The starting design is a 72-residue helical minibinder that lays its first helix against the target, a peptidase S24/S26A/S26B/S26C domain-containing protein from Saccharospirillum. All structures and binding outcomes described here are computed predictions rather than measurements.

Target sequence: MAVQLLGRSVAGPQLNLPLFIEGAEASQNAAATVDDSTGVDLNQLCLRYPDKTFFVAVETDAMIDAGIGPGDLLIAHQAQTARSGQIVIAAFQGELTVRELQLSPSPRLIAHHPDIEAVIIPDSETLTILGIVTQILRSVGY

Starting design: SEAERRAALALKDRFDLYMRLHNEFTKDPEITKPQIRAKVEEGMGELKKKYPKEITERQTQRMIRNLQALLN

Predicted starting complex, target first:
Amino acid sequence: MAVQLLGRSVAGPQLNLPLFIEGAEASQNAAATVDDSTGVDLNQLCLRYPDKTFFVAVETDAMIDAGIGPGDLLIAHQAQTARSGQIVIAAFQGELTVRELQLSPSPRLIAHHPDIEAVIIPDSETLTILGIVTQILRSVGY
Amino acid sequence: SEAERRAALALKDRFDLYMRLHNEFTKDPEITKPQIRAKVEEGMGELKKKYPKEITERQTQRMIRNLQALLN
Repeated sequence: MAVQLLGRSVAGPQLNLPLFIEGAEASQNAAATVDDSTGVDLNQLCLRYPDKTFFVAVETDAMIDAGIGPGDLLIAHQAQTARSGQIVIAAFQGELTVRELQLSPSPRLIAHHPDIEAVIIPDSETLTILGIVTQILRSVGY
Repeated sequence: SEAERRAALALKDRFDLYMRLHNEFTKDPEITKPQIRAKVEEGMGELKKKYPKEITERQTQRMIRNLQALLN
């Protein structure tokens, strides 16, 4: 196991919970069934680099067409740079902002909302990335 | 504009400070609330020199309270 097995403590207890794969019983690619219990630990799945991990509460619908909306909790990995297509947390106009980064043909921050235009970054010196979004947590049914 | 750029940089530097201190304090079982205050005041004081209009005393006090809460 990769998480903190070197005699170091790990944050919180390790929980292996059952994993089921939608449609696995009918697919030739099905490696997991209702009785395949390799387990899932959310800390291992979501928090690979705890020292660089932070959370962002989503307050706007600017990314609604990318499946990110108000009430969502984002797990982000602290980073100074990102690749095209990654969803980033950026400091823009003094505000913490969630956008898709695209670098071609020029750097821009793209909202996924029909009424919000992309922000073109005049040069790379003004692009201030805080992290890369890796997970979206949303409560449904509560 | 230059004011918008400076505001974004100040936010990033304050974020970086918070991340560093959060990681440091969660790994130090001997850290005390006065030590947390001192380290925040030192770091935010340096940021205030760099961004005098953007870094405020209220931001400093909020960071102190949030990081001291790690000990509760």

Near the start of helix 1, binder Glu4 rests on target Gln93, and binder Ala8 on target Ala91. Binder Leu11 lies against target Ala91, Gly94, Glu95 and Leu96, while binder Lys12 reaches target Gln80, Thr128 and Leu130. Binder Phe15 and Met19 both meet target Phe54 and Gln78, and binder Asp16 hydrogen-bonds to that same glutamine. Farther along, target Asp51 makes a backbone hydrogen bond with binder Asn23 and a salt bridge with binder Lys27.

Every substitution is made in the binder, on the current lead, meaning the best design so far. It is carried forward only if the new design scores above that lead.

The first design carries Asn66→Asp in helix 3, where the asparagine has no lasting contact with the target. It is predicted to bind better and becomes the current lead. The aspartate makes no lasting contact either, so the interface contacts do not explain the gain.

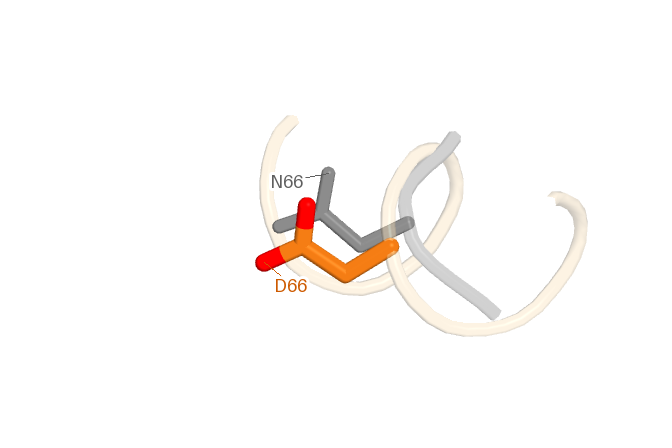
Asn66→Asp, with the old side chain gray and the new one orange; target residues, blue in close-ups, are too distant to appear here. In every panel, a dashed line is a polar contact in that particular model; the description keeps to bonds found in a majority of the models.

Phe15→Tyr adds a hydroxyl to the ring that sits against target Phe54, Gln78 and Leu130. Predicted binding is far weaker, and Phe15 stays. The binder can no longer be placed reliably on the target. A likely reason is that the hydroxyl needs both room and a hydrogen-bond partner, which this largely nonpolar patch may not offer.

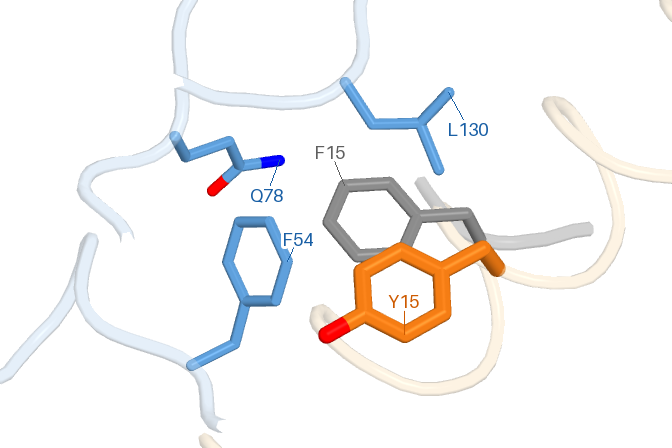
Phe15→Tyr beside target Phe54, Gln78 and Leu130.

Arg5→Glu reverses the charge of a residue that only grazes target Glu125. The design scores about level with the current lead and is set aside. The glutamate lies against target Glu125 and hydrogen-bonds to the backbone of target Thr126, but bringing two acids together may cancel what that bond offers.

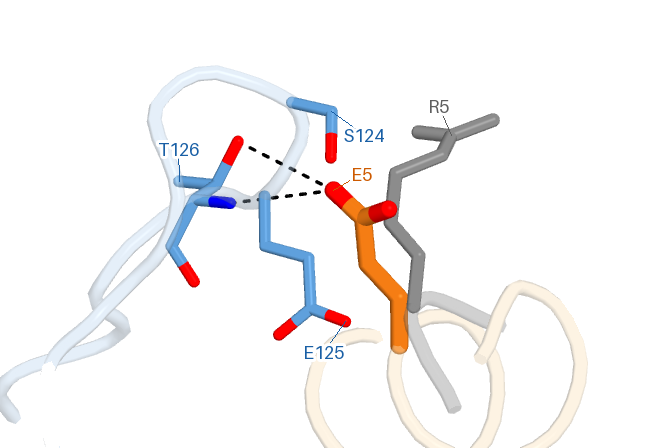
Arg5→Glu near target Ser124, Glu125 and Thr126.

Phe15→His puts a different ring in the spot bounded by target Phe54, Gln78 and Leu130. This design is expected to be a much weaker binder and is dropped. No dependable bound arrangement emerges. Histidine is smaller and more polar than phenylalanine, so it probably covers the nonpolar surface less well and costs more to remove from water.

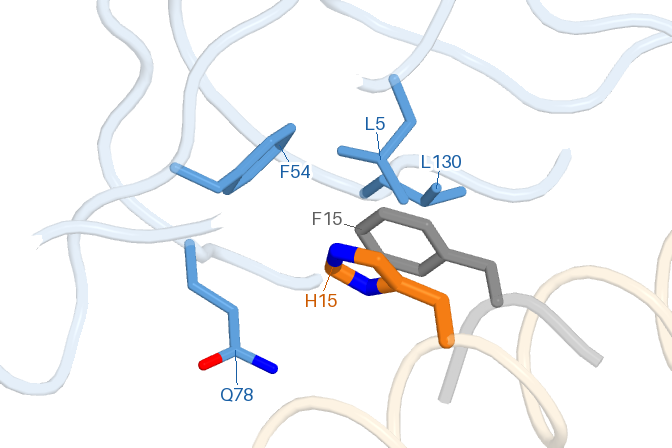
Phe15→His with target Leu5, Phe54, Gln78 and Leu130.

In Leu11→Phe, an aromatic ring replaces the branched side chain that touches target Ala91, Gly94, Glu95 and Leu96. The design scores far below the current lead, which keeps Leu11. The altered binder's position on the target is uncertain. Both residues are hydrophobic, so shape is the likelier problem: a broad, rigid ring may hold the helix away from the target's strands.

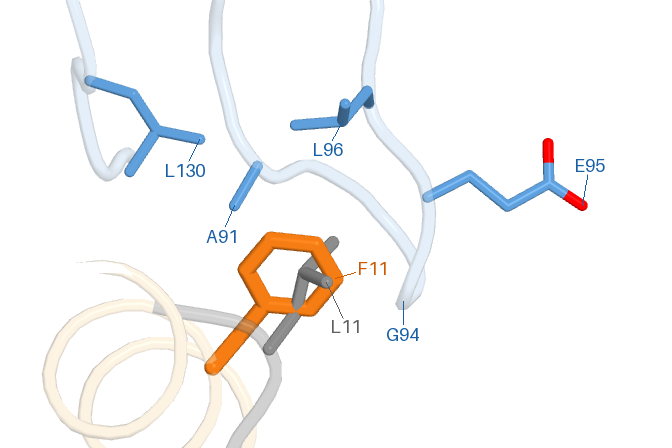
Leu11→Phe among target Ala91, Gly94, Glu95, Leu96 and Leu130.

Ala8→Asp places a short acidic side chain where a methyl group touches target Ala91. The modelled interface improves, and Asp8 joins Asp66 in the current lead. The aspartate contacts target Ala91 and Phe92 and hydrogen-bonds to the backbone of target Gln93 and Gly94. Backbone NH groups in a loop are good partners for a carboxylate, which plausibly explains the gain. The binder also shifts: its Phe15 now reaches target Leu5, and its Tyr18 meets target Leu5 and Arg8. In exchange, binder Glu4 eases away from target Gln93, and binder Leu11 from target Gly94.

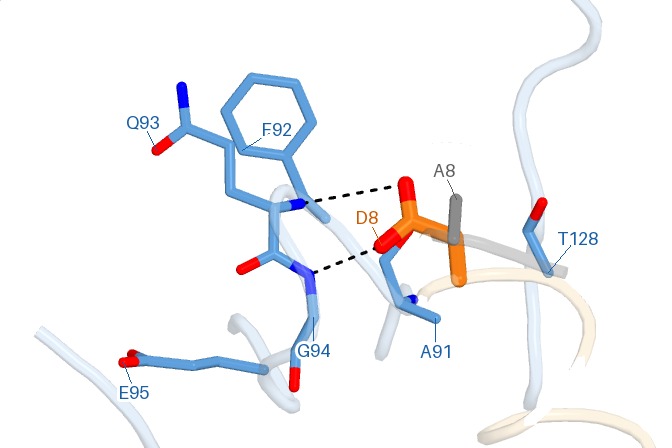
Ala8→Asp beside the target stretch from Ala91 to Glu95.

The next design combines Asp8→Tyr, Lys12→Arg and Phe15→Ile. In the current lead, Asp8 bonds to the target's Gln93–Gly94 loop, Lys12 lies on target Thr128 and Leu130, and Phe15 touches target Leu5, Phe54, Gln78 and Leu130. The combination is predicted to bind far worse and is discarded. It has no trustworthy placement. Losing both the carboxylate and the phenyl ring could account for that, though the effects cannot be separated.

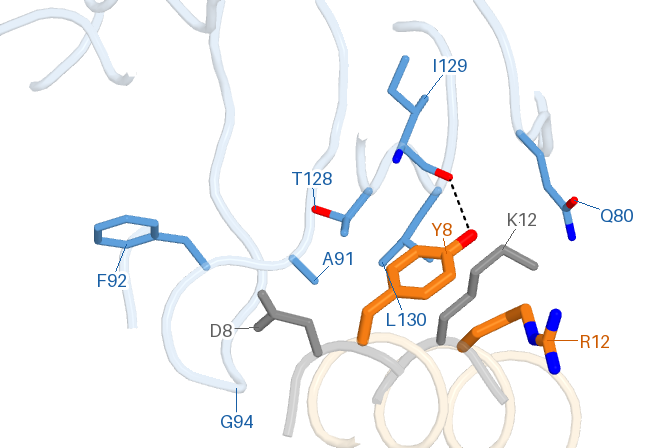
Asp8→Tyr and Lys12→Arg, with target residues including Gln80, Ala91, Thr128 and Leu130.

Asp8→Ile, Met19→Ser and Lys27→His come together. They replace the aspartate at the target loop, a methionine touching target Arg8, Lys52, Phe54 and Gln78, and the lysine paired with target Asp51. Predicted binding is much weaker, so none is kept. The prediction does not settle on a bound position. Isoleucine's side chain cannot hydrogen-bond, serine lacks methionine's reach, and histidine is mostly uncharged, so any of them could contribute.

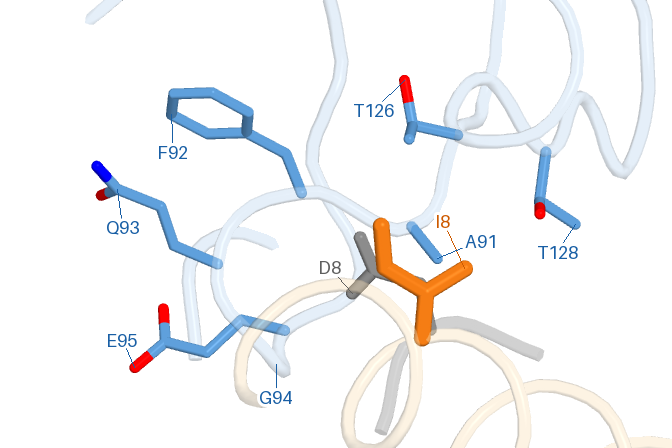
Asp8→Ile with target Ala91 through Glu95, Thr126 and Thr128.

Thr26→Met lengthens a helix 1 residue that has no persistent target contact. Predicted binding is essentially unchanged, and Thr26 remains. The methionine just brushes target Val10 and Ala11, probably too lightly to bury much surface.

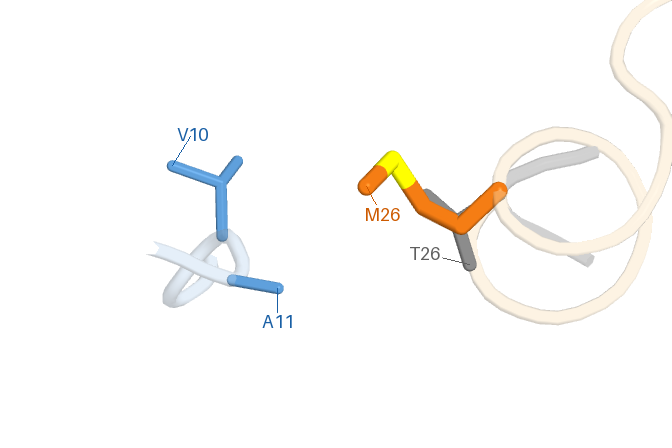
Thr26→Met near target Val10 and Ala11.

Asp16→Pro replaces the residue that hydrogen-bonds to target Gln78. The modelled interface deteriorates sharply, and the current lead keeps Asp16. Proline makes only glancing contact with the glutamine, and the bond is gone. It also lacks the backbone NH that a helix relies on, so distortion of helix 1 may matter as much as the lost bond.

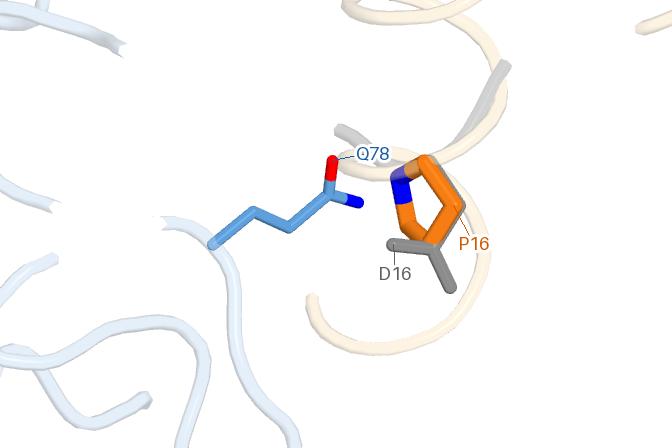
Asp16→Pro opposite target Gln78.

Another design brings together Asp8→Asn, Asn23→Glu and Lys27→Tyr. Beforehand, binder Asp8 holds the target's Gln93–Gly94 loop, binder Asn23 hydrogen-bonds to target Arg8 and the backbone of target Asp51, and binder Lys27 pairs with that aspartate's charge. The design scores far below the current lead and goes no further. Asn8 reproduces the aspartate's contacts, but Glu23 puts a negative charge next to target Asp51, and Tyr27 has no regular partner. Binder Glu4 gains contact with target Gln93 and a bond to its backbone, while binder Asp16 loses its bond to target Gln78, and binder Tyr18 and Met19 part from target Arg8 and Lys52, respectively. Trading attraction for repulsion at target Asp51 is a plausible cause, although the missing charge at binder position 8 may also count.

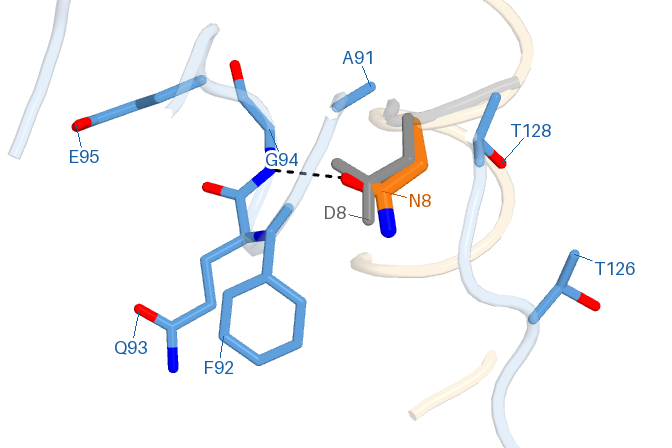
Asp8→Asn alongside target Ala91 through Glu95, Thr126 and Thr128.

Over in helix 2, Glu41→Leu exchanges an acid with no regular target partner for a hydrophobic residue. The design scores about the same as the current lead and is not taken up. Leucine finds no partner either, as fits a position outside the interface.

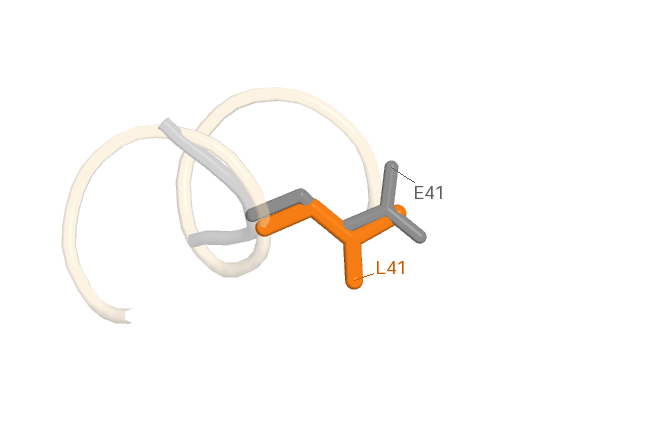
Glu41→Leu, with no target residue near enough to be drawn.

Asp8→Ile, Leu11→Tyr and Asn23→Lys are spread along helix 1. The aspartate bonds to the target loop, the leucine rests on target Ala91, Glu95 and Leu96, and the asparagine links target Arg8 and Asp51. The result is expected to be a far weaker binder, and the current lead stands. Where it would sit on the target is unclear. Ile8 gives up the side-chain hydrogen bonds, and Tyr11 may fit as awkwardly as phenylalanine appears to there, but no single substitution can be blamed.

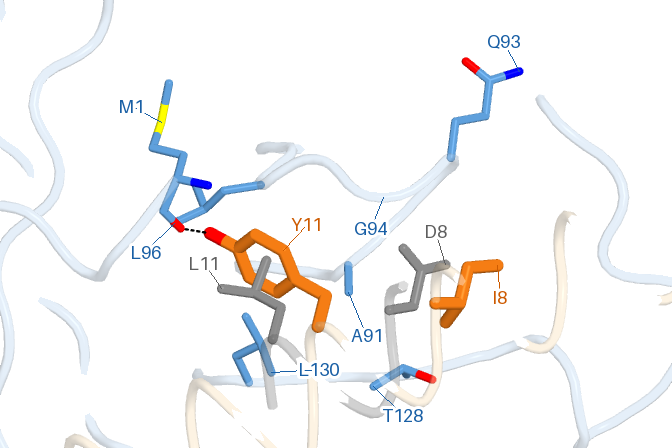
Leu11→Tyr and Asp8→Ile, with target residues including Ala91, Gln93, Gly94, Leu96 and Leu130.

Phe15→Trp enlarges the aromatic side chain that meets target Leu5, Phe54, Gln78 and Leu130. The design is predicted to bind much worse, so Phe15 is retained. Tryptophan still touches target Leu5, Phe54 and Leu130, and it reaches target Leu96 while losing Gln78. The double ring probably has to sit differently to fit. Taken with tyrosine and histidine, this suggests that the site selects for both the size and the nonpolar character of a plain phenyl ring.

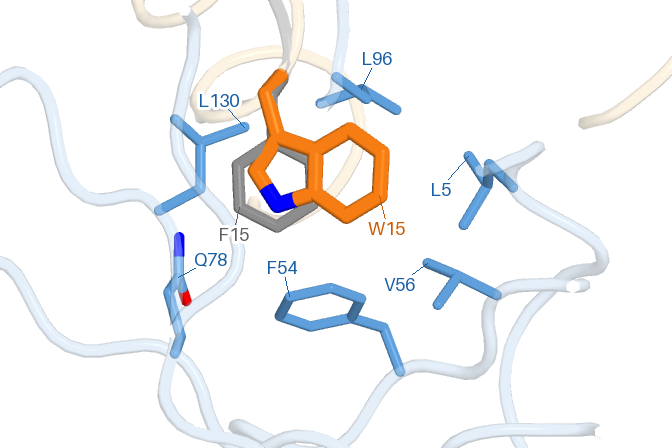
Phe15→Trp among target Leu5, Phe54, Val56, Gln78, Leu96 and Leu130.

Ala7→Lys introduces a long, positive side chain where alanine only skims target Gly94. Predicted binding hardly moves, and Ala7 stays. Lysine skims the same glycine, and its charged tip presumably points into solvent.

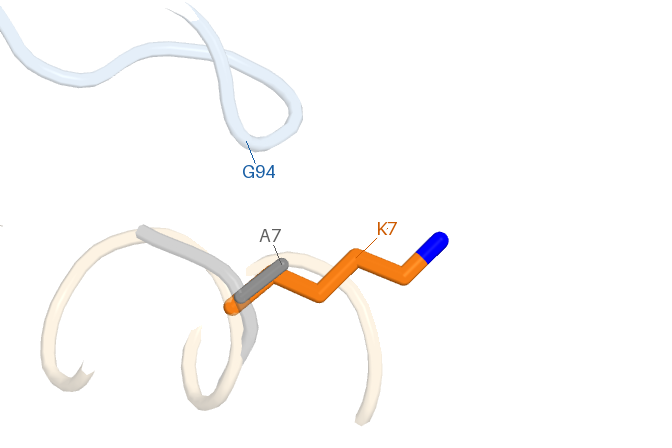
Ala7→Lys next to target Gly94.

Glu4→Met is then combined with Ala7→Lys and Thr26→Met. Binder Glu4 and Ala7 lightly brush target Gln93 and Gly94, respectively, and binder Thr26 has no lasting contact. The design scores on a par with the current lead and is not adopted. Met4 settles against target Gln93, Lys7 remains marginal, and Met26 finds no consistent partner. Meanwhile binder Phe15 loses touch with target Leu5, and the salt bridge from binder Lys27 to target Asp51 disappears, so gains and losses may balance.

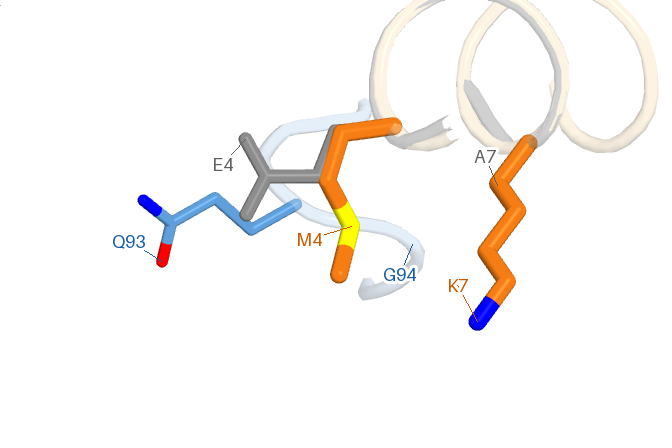
Glu4→Met and Ala7→Lys near target Gln93 and Gly94.

Glu4→Met appears again, now with Pro34→Ala in helix 2 and Gln68→Leu in helix 3. The glutamate grazes target Gln93, while the proline and glutamine have no sustained contact with the target. Predicted binding is stronger, and all three substitutions enter the current lead. Met4 lies against target Gln93, whereas Ala34 and Leu68 stay out of the interface. Methionine's flexible, nonpolar chain may suit that edge of the site, and alanine and leucine both favor helices, so they might steady the fold. The gain belongs to the set, since none of the three is tested alone.

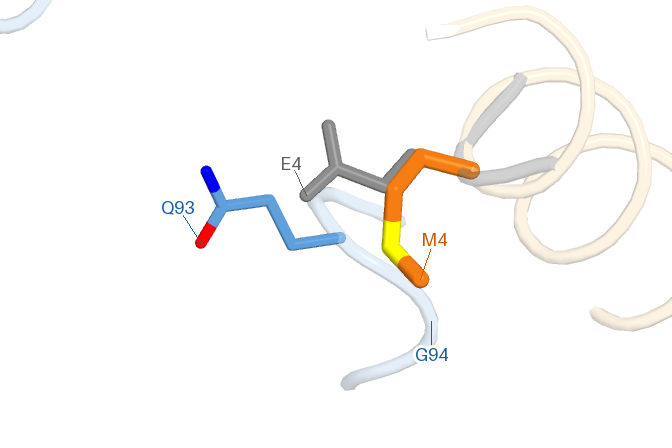
Glu4→Met beside target Gln93 and Gly94.

Lys12→Leu removes the charge from a position that touches target Gln80, Thr128 and Leu130. The modelled interface is about as good as before, and Lys12 is kept. Leucine holds on to target Thr128 and Leu130 but no longer reaches Gln80. This suggests that lysine contributes here mainly through its hydrocarbon stem, which leucine can stand in for.

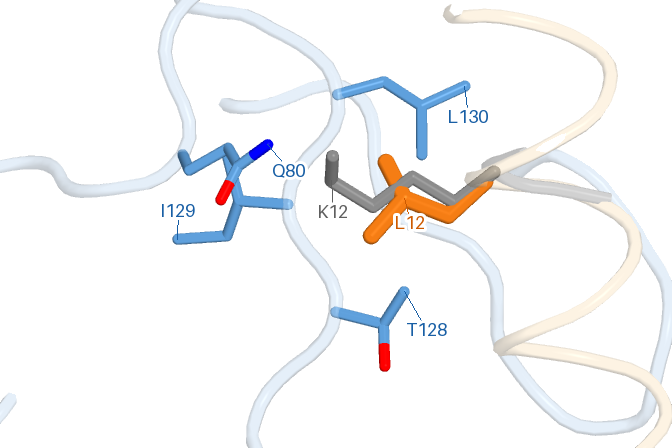
Lys12→Leu with target Gln80, Thr128, Ile129 and Leu130.

The best design overall carries Glu4→Met, Ala8→Asp, Pro34→Ala, Asn66→Asp and Gln68→Leu. It is predicted to bind far better than the starting design, and its interface is modelled with confidence.

Final design: SEAMRRADLALKDRFDLYMRLHNEFTKDPEITKAQIRAKVEEGMGELKKKYPKEITERQTQRMIRDLLALLN

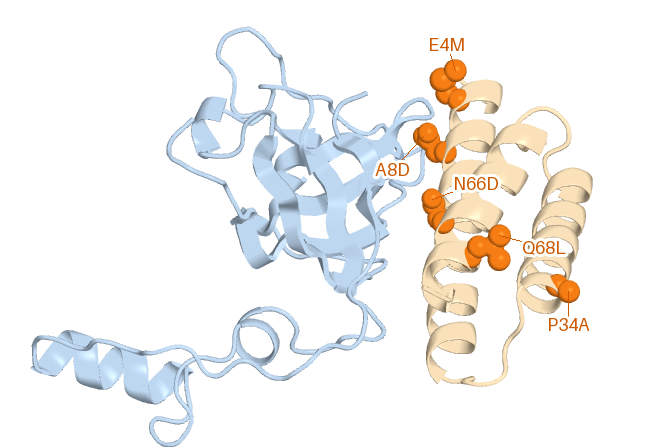
The whole final complex, with the target pale blue, the binder pale orange and the side chains that differ from the start as orange spheres.

Against this target, the predictions favor an unbroken helix with a closely fitted nonpolar center and hydrogen bonds on either side. The center needs leucine at binder position 11, against target Ala91, Glu95 and Leu96, and phenylalanine at position 15, against target Phe54, Gln78 and Leu130. Aspartate is favored at position 8, where it meets the backbone of target Gln93 and Gly94. The best design also keeps binder Asp16 bonded to target Gln78, binder Met19 on target Lys52 and Phe54, and binder Asn23 between target Arg8 and Asp51, although positions 19 and 23 are never varied alone.

The edges are more tolerant. Binder position 12 accepts lysine or leucine, position 4 accommodates methionine, and the single substitutions at positions 5, 7 and 26 make little predicted difference. Residues away from the interface can still matter, as binder Asp66 shows. The predictions argue against an aromatic ring at position 11, a larger or more polar ring at position 15, and proline at position 16. With less certainty, because the evidence comes from combined substitutions, they also argue against bulky side chains at position 8 and a negative charge beside target Asp51.